# A nanobody against a Desulfovibrio WGR domain protein

The starting design is a nanobody that rests its CDR2 loop on a helix of the target, a WGR domain-containing protein from Desulfovibrio. The structures and binding effects described here, however plausible, are computed and not measured.

Target: MTYDLPDQSTSGKFWIGEARPEGLMLHWGKQGTSGQQRFIPADKCESNNAVLELEARAAKKLRDGYVLNTTKSSL

Starting nanobody: QVQLVESGGGLVQPRGSLRLSCAASGFTDYILLMSWYRQAPGKEREMVSTIFMYSGITNYSDSVKGRFTISRDNAKNTVYLHMNSLKPEDTAVYYCNAFLGLDGPWGQGTQVTVSS

Co-folded model of the target and the binder:
Amino acid sequence: MTYDLPDQSTSGKFWIGEARPEGLMLHWGKQGTSGQQRFIPADKCESNNAVLELEARAAKKLRDGYVLNTTKSSL
Amino acid sequence: QVQLVESGGGLVQPRGSLRLSCAASGFTDYILLMSWYRQAPGKEREMVSTIFMYSGITNYSDSVKGRFTISRDNAKNTVYLHMNSLKPEDTAVYYCNAFLGLDGPWGQGTQVTVSS
């Protein structure tokens, strides 16, 4: 499960979360850079559940002014 | 393939209420979250509310917080927007969107008009 949340409230940040059975992989940083990575093992996630952890973190990002990646239409 | 159909829009007086519905059909098991957006004439489409399909966590824009409530029917793939204390600035076409990890489908829109 993956959320790509480009920052619309400030210039040029991205945030990507991917829930895996073993944990939550995070990538974030300034657009145009490789950014930073962090892996949170499932047993350190909310209710030992990477999906719950991901949705909670994505919800916080949306409140902070990040928006869902609604990629411009290629058609 | 996911298809979305909005309904429930109409003309309402200020401080009135409406309930919008968004029915999802097709491969709905892949929907990660569903959202309501709105677009007033001459303005860009803006997010109104979001509900995460696994956890049920909800988000609201500041302009509707405390007045609108997003909810879902657990037995159906239907999401609702309960709109209370409506204001003329809420006048817009309201769109439902399903997020599947990348682009997702949009509904056709339902008009909400709040007039004095």

Numbering is sequential along each chain, with no antibody scheme. In CDR2, the binder's F52 lies against target Y3, E55, A58, A59 and L62, while binder Y54, S55 and N59 form hydrogen bonds. Binder L32 and L33 in CDR1 and F99 in CDR3 meet the target's N-terminus and its loop residue L68. Each step alters the parent, the best design so far.

Step 1. The predicted outcome of S55G is a large loss in engagement of the target. The parent's CDR2 serine hydrogen-bonds to target E55 through both side chain and backbone. Glycine removes the hydroxyl and may loosen the loop, and the variant finds no reliable placement.

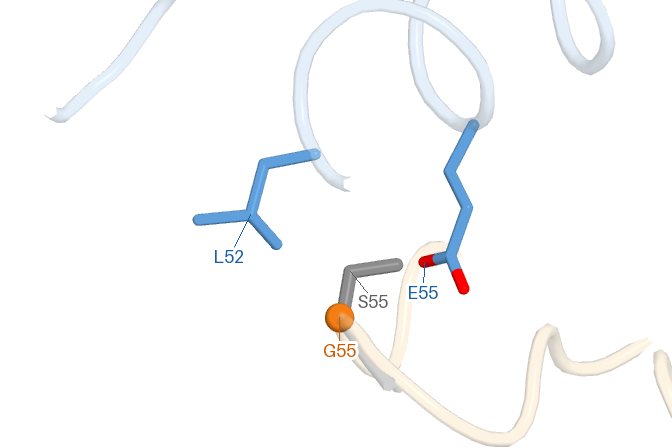
S55G near target L52 and E55, with the old side chain gray, the new one orange and target residues blue. These views use one predicted model apiece and draw its polar contacts as dashes; the text counts only contacts that most of the models share.

Step 2. For S35W/F99G/D103R, the computed binding verdict is much worse. Binder F99 covers target Y3 and L68, whereas S35 and D103 only graze the loop from L68 to T71. Losing the ring or adding bulk at the edges could each explain why the pose becomes uncertain.

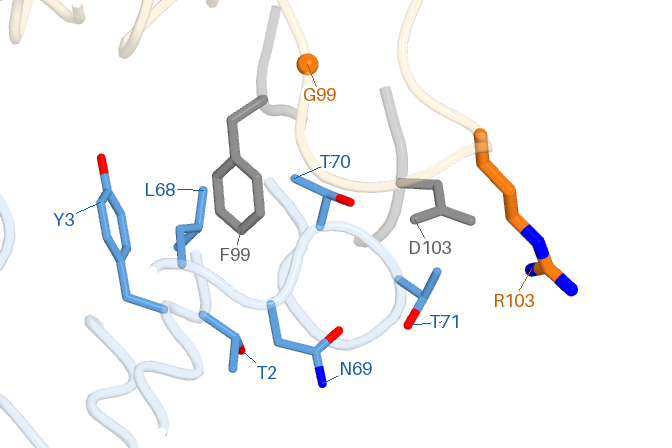
F99G and D103R with target Y3, L68 and T70.

Step 3. Under T50E/L102A, predicted binding is far worse. Binder T50 in CDR2 just brushes target L62, and L102 in CDR3 brushes N69. A charge beside a leucine may be costly, but such faint contacts do little to explain the loss of a dependable pose.

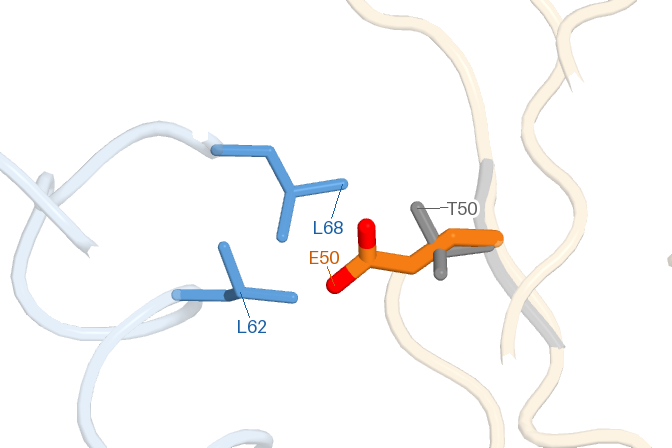
T50E laid onto the parent's pose, with target L62 and L68.

Step 4. S55Y is predicted to destabilize the complex severely. Tyrosine keeps a hydroxyl but holds it much farther from the binder's backbone, probably too far to reproduce serine's bond to target E55. No convincing pose emerges.

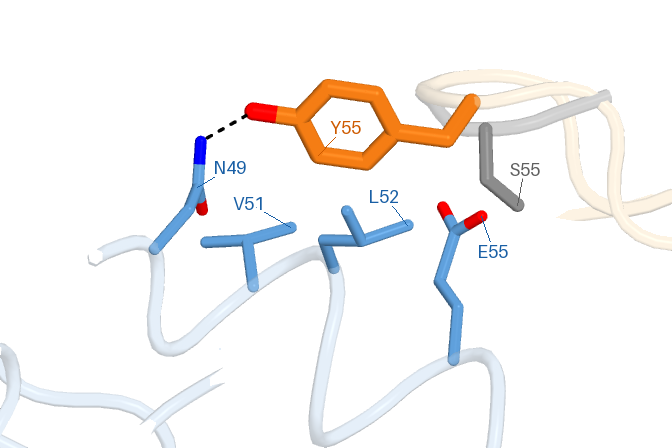
S55Y with target N49, V51, L52 and E55.

Step 5. Placed in the parent, M53N/S55Y/G101N shifts modelled binding sharply downward. Binder M53 and G101 have only marginal contact with target E55 and T2, respectively. The pose is again unresolved, and since S55Y does that alone, we learn little about the asparagines.

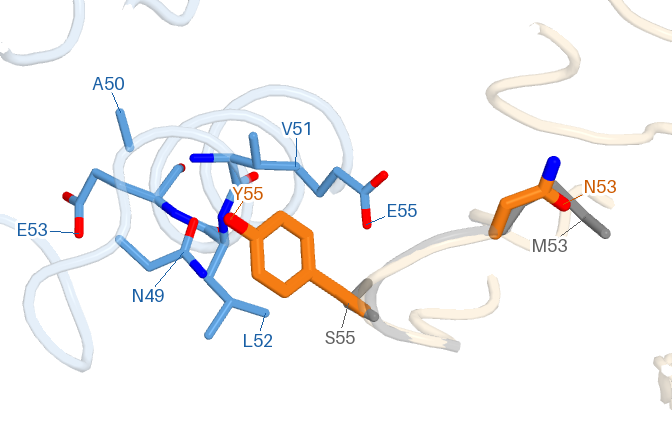
S55Y and M53N laid onto the parent's pose, near target L52 and E55.

Step 6. F52N/I57K makes predicted binding much weaker. Binder F52 spreads across the helix face and I57 rests on target A56. Polar replacements seem ill suited to this largely nonpolar patch, though either one could account for the failure to settle on the target.

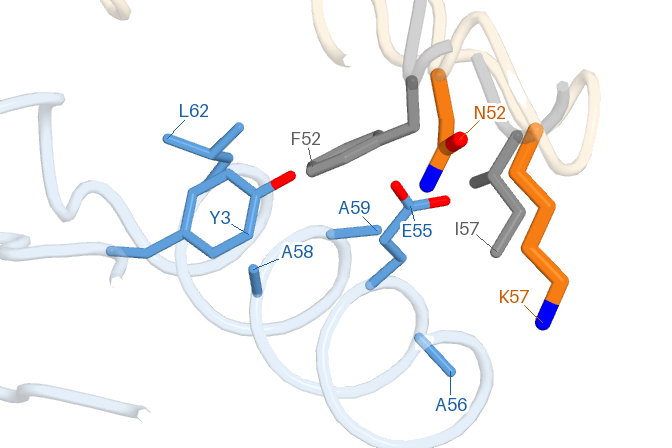
F52N and I57K laid onto the parent's pose, with target A56, A58, A59 and L62.

Step 7. The expected outcome of L33Y/F99M/D103W is a loss. Binder L33 and F99 both lean on target L68, with D103 at the fringe of the same loop. Reshaping all three may spoil the fit, but without a trustworthy pose the cause stays open.

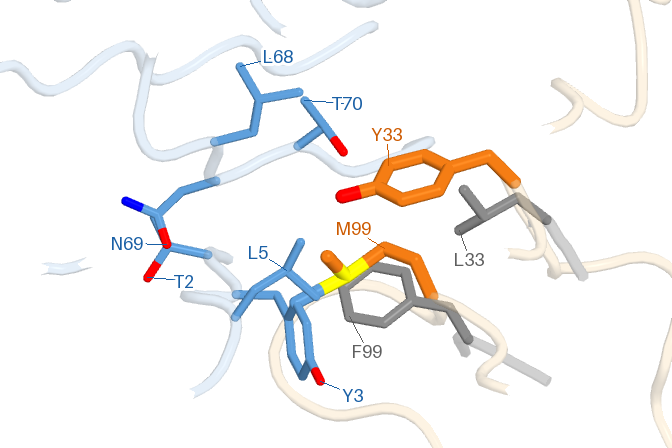
F99M and L33Y with target Y3, L5 and L68.

Step 8. For N59Y, the predicted binding verdict is an improvement. The CDR2 asparagine hydrogen-bonds to target R63 and the backbone of A59; tyrosine gives up both bonds and lies against L62 and R63. Binder M47 and T50 now reach target L68 and L62, respectively, and the backbone of binder T58 bonds to R63. A ring probably suits the leucine and the arginine's long stem better than a small amide does. This variant becomes the parent.

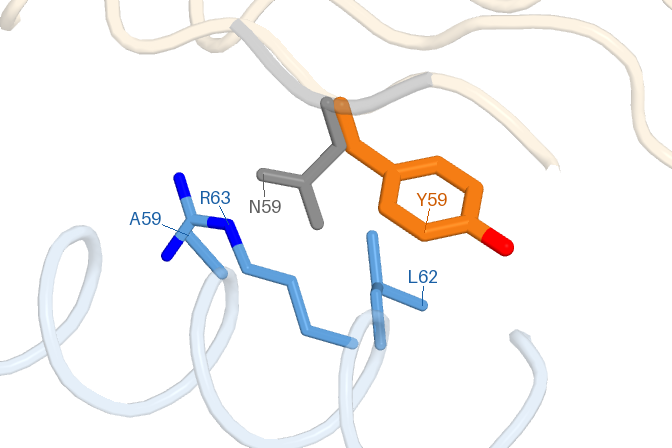
N59Y with target A59, L62 and R63.

Step 9. Under S35A/Y54E, computed binding is much worse. Binder position 35 loses its faint touch on target L68. At binder position 54, glutamate keeps contact with target V51, L52 and the E55 backbone bond, but loses tyrosine's hydrogen bond to N49. The nanobody shifts, bringing its Y30 onto the target while L32, L33 and M47 lose contacts. Repulsion from target E55 is a plausible cause, though this step does not isolate it.

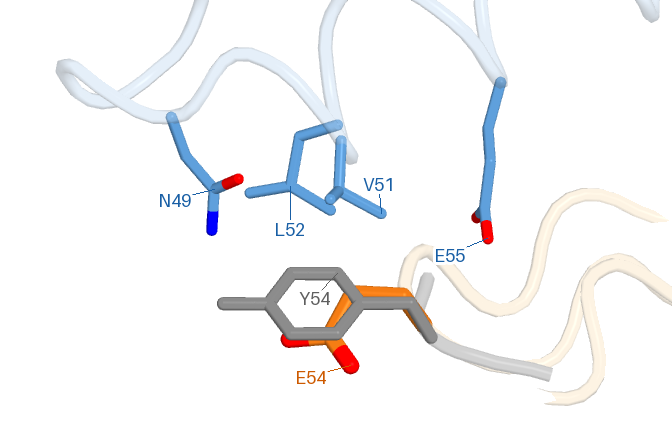
Y54E with target N49, V51, L52 and E55.

Step 10. Y54W destabilizes the modelled complex. Tryptophan retains the parent's contacts with target V51, L52 and E55 and adds Y3, but no longer reaches N49. The extra surface apparently fails to make up for trading a polar tip for a bulkier ring.

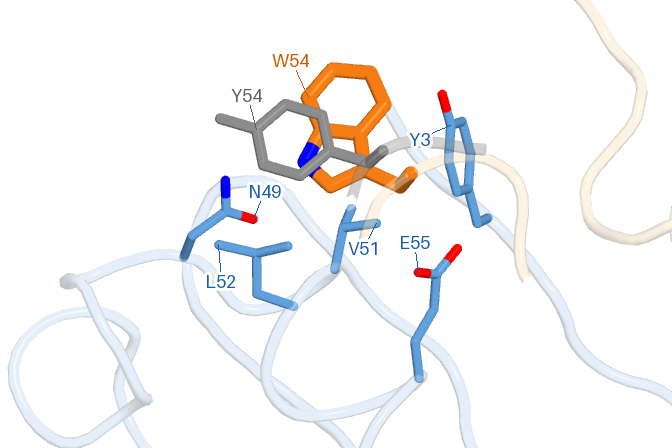
Y54W with target Y3, N49, V51, L52 and E55.

Step 11. T58A, placed in the parent, shifts predicted binding unfavorably. The binder's backbone hydrogen bond to target R63 disappears. Alanine has the same backbone atoms, so threonine's branched side chain may help hold this stretch of CDR2 in position.

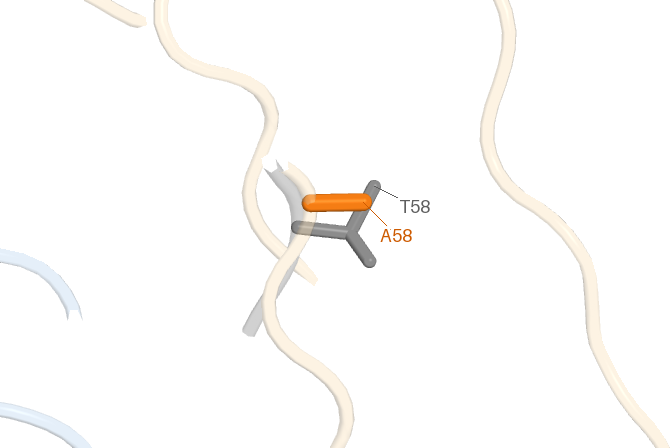
T58A, with no target residue close enough to draw.

Step 12. G101K makes expected binding far weaker. This CDR3 glycine scarcely meets target T2, so lost contacts cannot explain why the placement becomes unreliable. The loop may need glycine's flexibility or lack room for lysine.

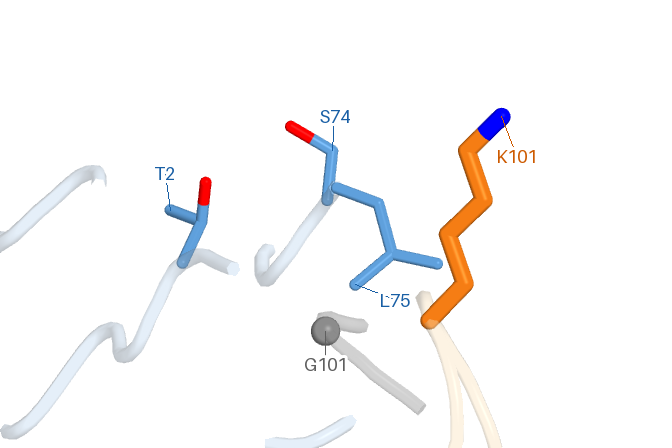
G101K with target T2, S74 and L75.

Step 13. The computed outcome of S55W is a large loss. A bulky indole replaces the small binder hydroxyl that bonds to target E55, and no clear pose remains. As with tyrosine, crowding against the helix is a likely contributor.

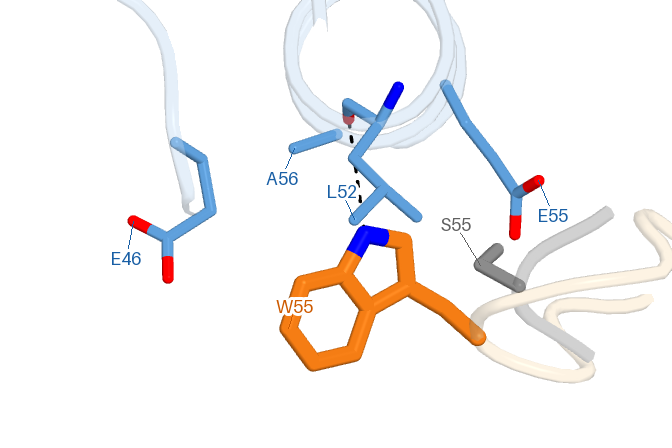
S55W with target E46, L52, E55 and A56.

Step 14. For L32R/M53S/F99Y, the predicted binding verdict is greatly improved. Binder L32 touches target M1 and Y3; arginine keeps Y3 and forms a salt bridge with D4. Binder Y99 leaves phenylalanine's partners, Y3 and L68, to hydrogen-bond to D4 and lie along L5 and P6. Binder position 53 stays peripheral, while L33 and F52 exchange target Y3 for P6 and L5, respectively. Giving the acidic D4 two partners looks like the reason, although no replacement is tested alone. All three carry forward.

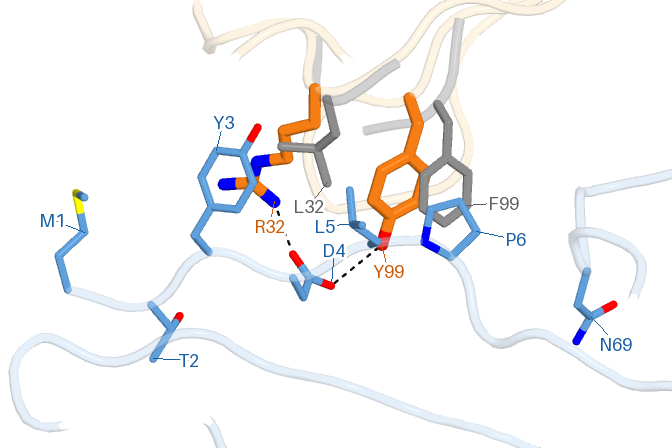
L32R and F99Y with target Y3, D4, L5 and P6.

Step 15. Under L33F/N97M/D103L, modelled binding is worse. Binder F33 adds target L5 to leucine's contacts with P6 and L68, but M97 loses a light touch on T70. Binder L103 rests on T70 in place of aspartate's hydrogen bond to T71, and Y99 packs less against D4. The added nonpolar bulk may disturb a fit that already works.

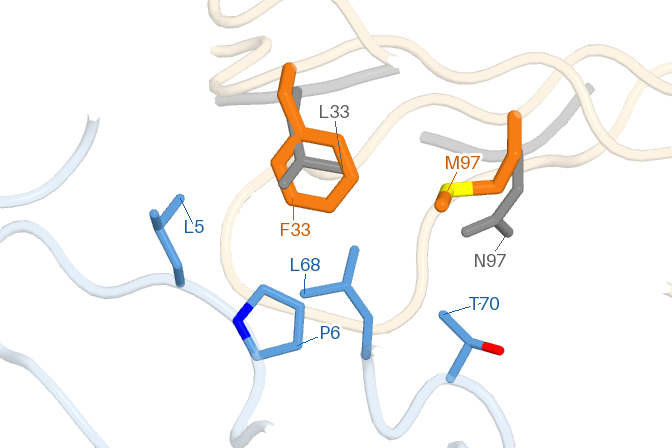
L33F and N97M with target L5, P6, L68 and T70.

Step 16. S55K strongly destabilizes the predicted complex, leaving no credible pose. Lysine could in principle pair with target E55, but the binder's serine bonds to it at short range. Size and geometry seem to matter more here than opposite charge.

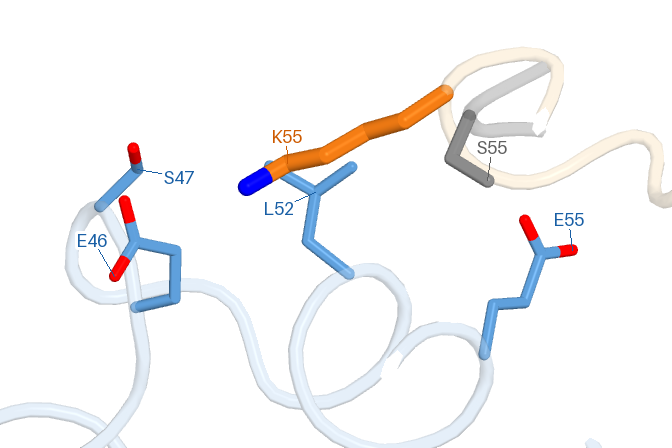
S55K laid onto the parent's pose, with target E46, S47, L52 and E55.

Step 17. In the parent, R32E/S55A/G56S shifts computed binding steeply downward. Glutamate puts a like charge where the binder had its salt bridge to target D4. Alanine removes the hydroxyl that bonds to target E55, a residue that binder G56 only skims. Either of the first two changes could explain the indeterminate pose.

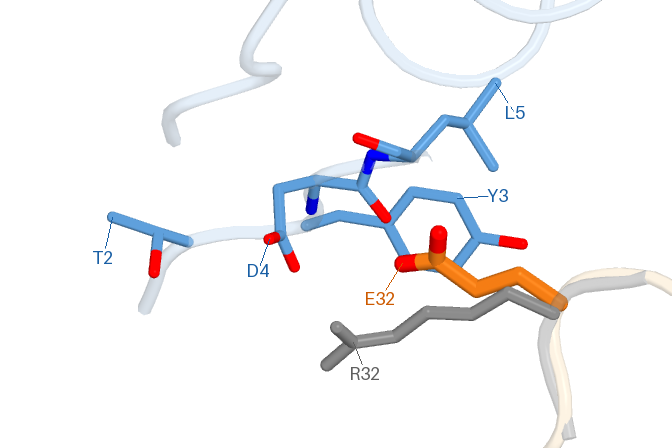
R32E laid onto the parent's pose, with target T2, Y3, D4 and L5.

Step 18. F52R/S55R makes predicted binding much weaker. The binder gives up both its ring against target L5, A58, A59 and L62 and its serine at E55. Two long, charged side chains probably fit poorly this close to the helix, and the model offers no firm placement.

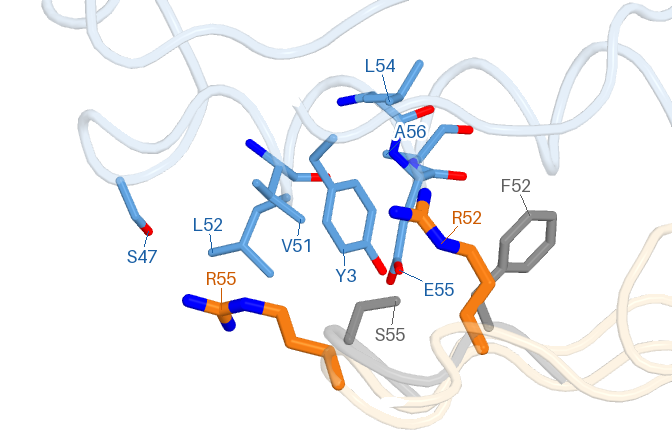
F52R and S55R laid onto the parent's pose, with target L52, E55 and A56.

Step 19. The predicted outcome of Y54R/G104N is an improvement. Binder R54 drops tyrosine's contacts with target N49 and L52, lies against Y3, V51 and E55, and keeps the backbone bond to E55. Its charge may suit that acidic neighbor, though no salt bridge appears. In CDR3, where glycine made no lasting contact, N104 hydrogen-bonds to the backbone of target T70, while binder D103 lets go of T71. Both replacements are kept, and their shares of the gain are unknown.

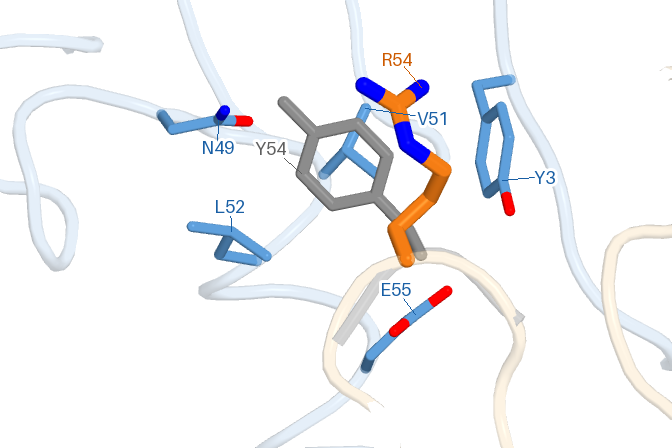
Y54R with target Y3, N49, V51, L52 and E55.

The best design overall comes from step 19 and carries L32R/M53S/Y54R/N59Y/F99Y/G104N. It is predicted to bind far better than the start, with a confidently modelled interface.

Final nanobody: QVQLVESGGGLVQPRGSLRLSCAASGFTDYIRLMSWYRQAPGKEREMVSTIFSRSGITYYSDSVKGRFTISRDNAKNTVYLHMNSLKPEDTAVYYCNAYLGLDNPWGQGTQVTVSS

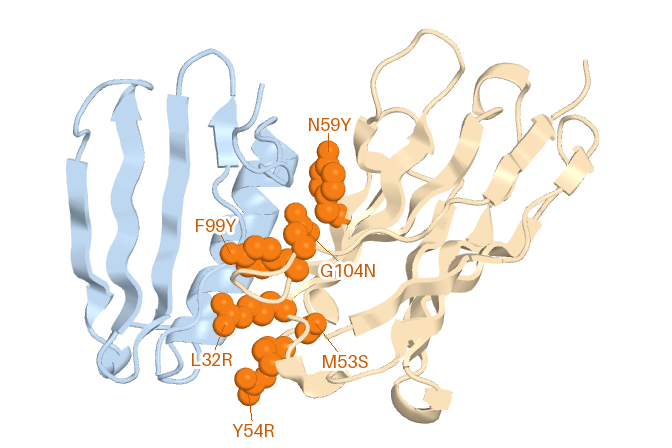
The final complex, with the target pale blue, the binder pale orange and side chains that differ from the start as orange spheres.

Along the target's helix, the predictions favor aromatic rings at binder positions 52 and 59, covering A58, A59, L62 and R63, with binder I57 on A56 and T58 retained beside R63. They favor serine at binder position 55 for bonding to target E55: glycine, tyrosine, tryptophan and lysine each do far worse on their own.

At the target's N-terminus, they favor binder R32 and Y99 as partners for D4, with L33 on P6 and L68. Binder R54 beside target E55 and an amide at 104 for the T70 backbone are favored as a pair, while framework Y37, M47 and W106 lie against the same L68 and T70 loop. The predictions argue against tryptophan at binder position 54 and lysine at 101. From combined replacements only, they also discourage acids at 32, 50 and 54 and polar residues at 52.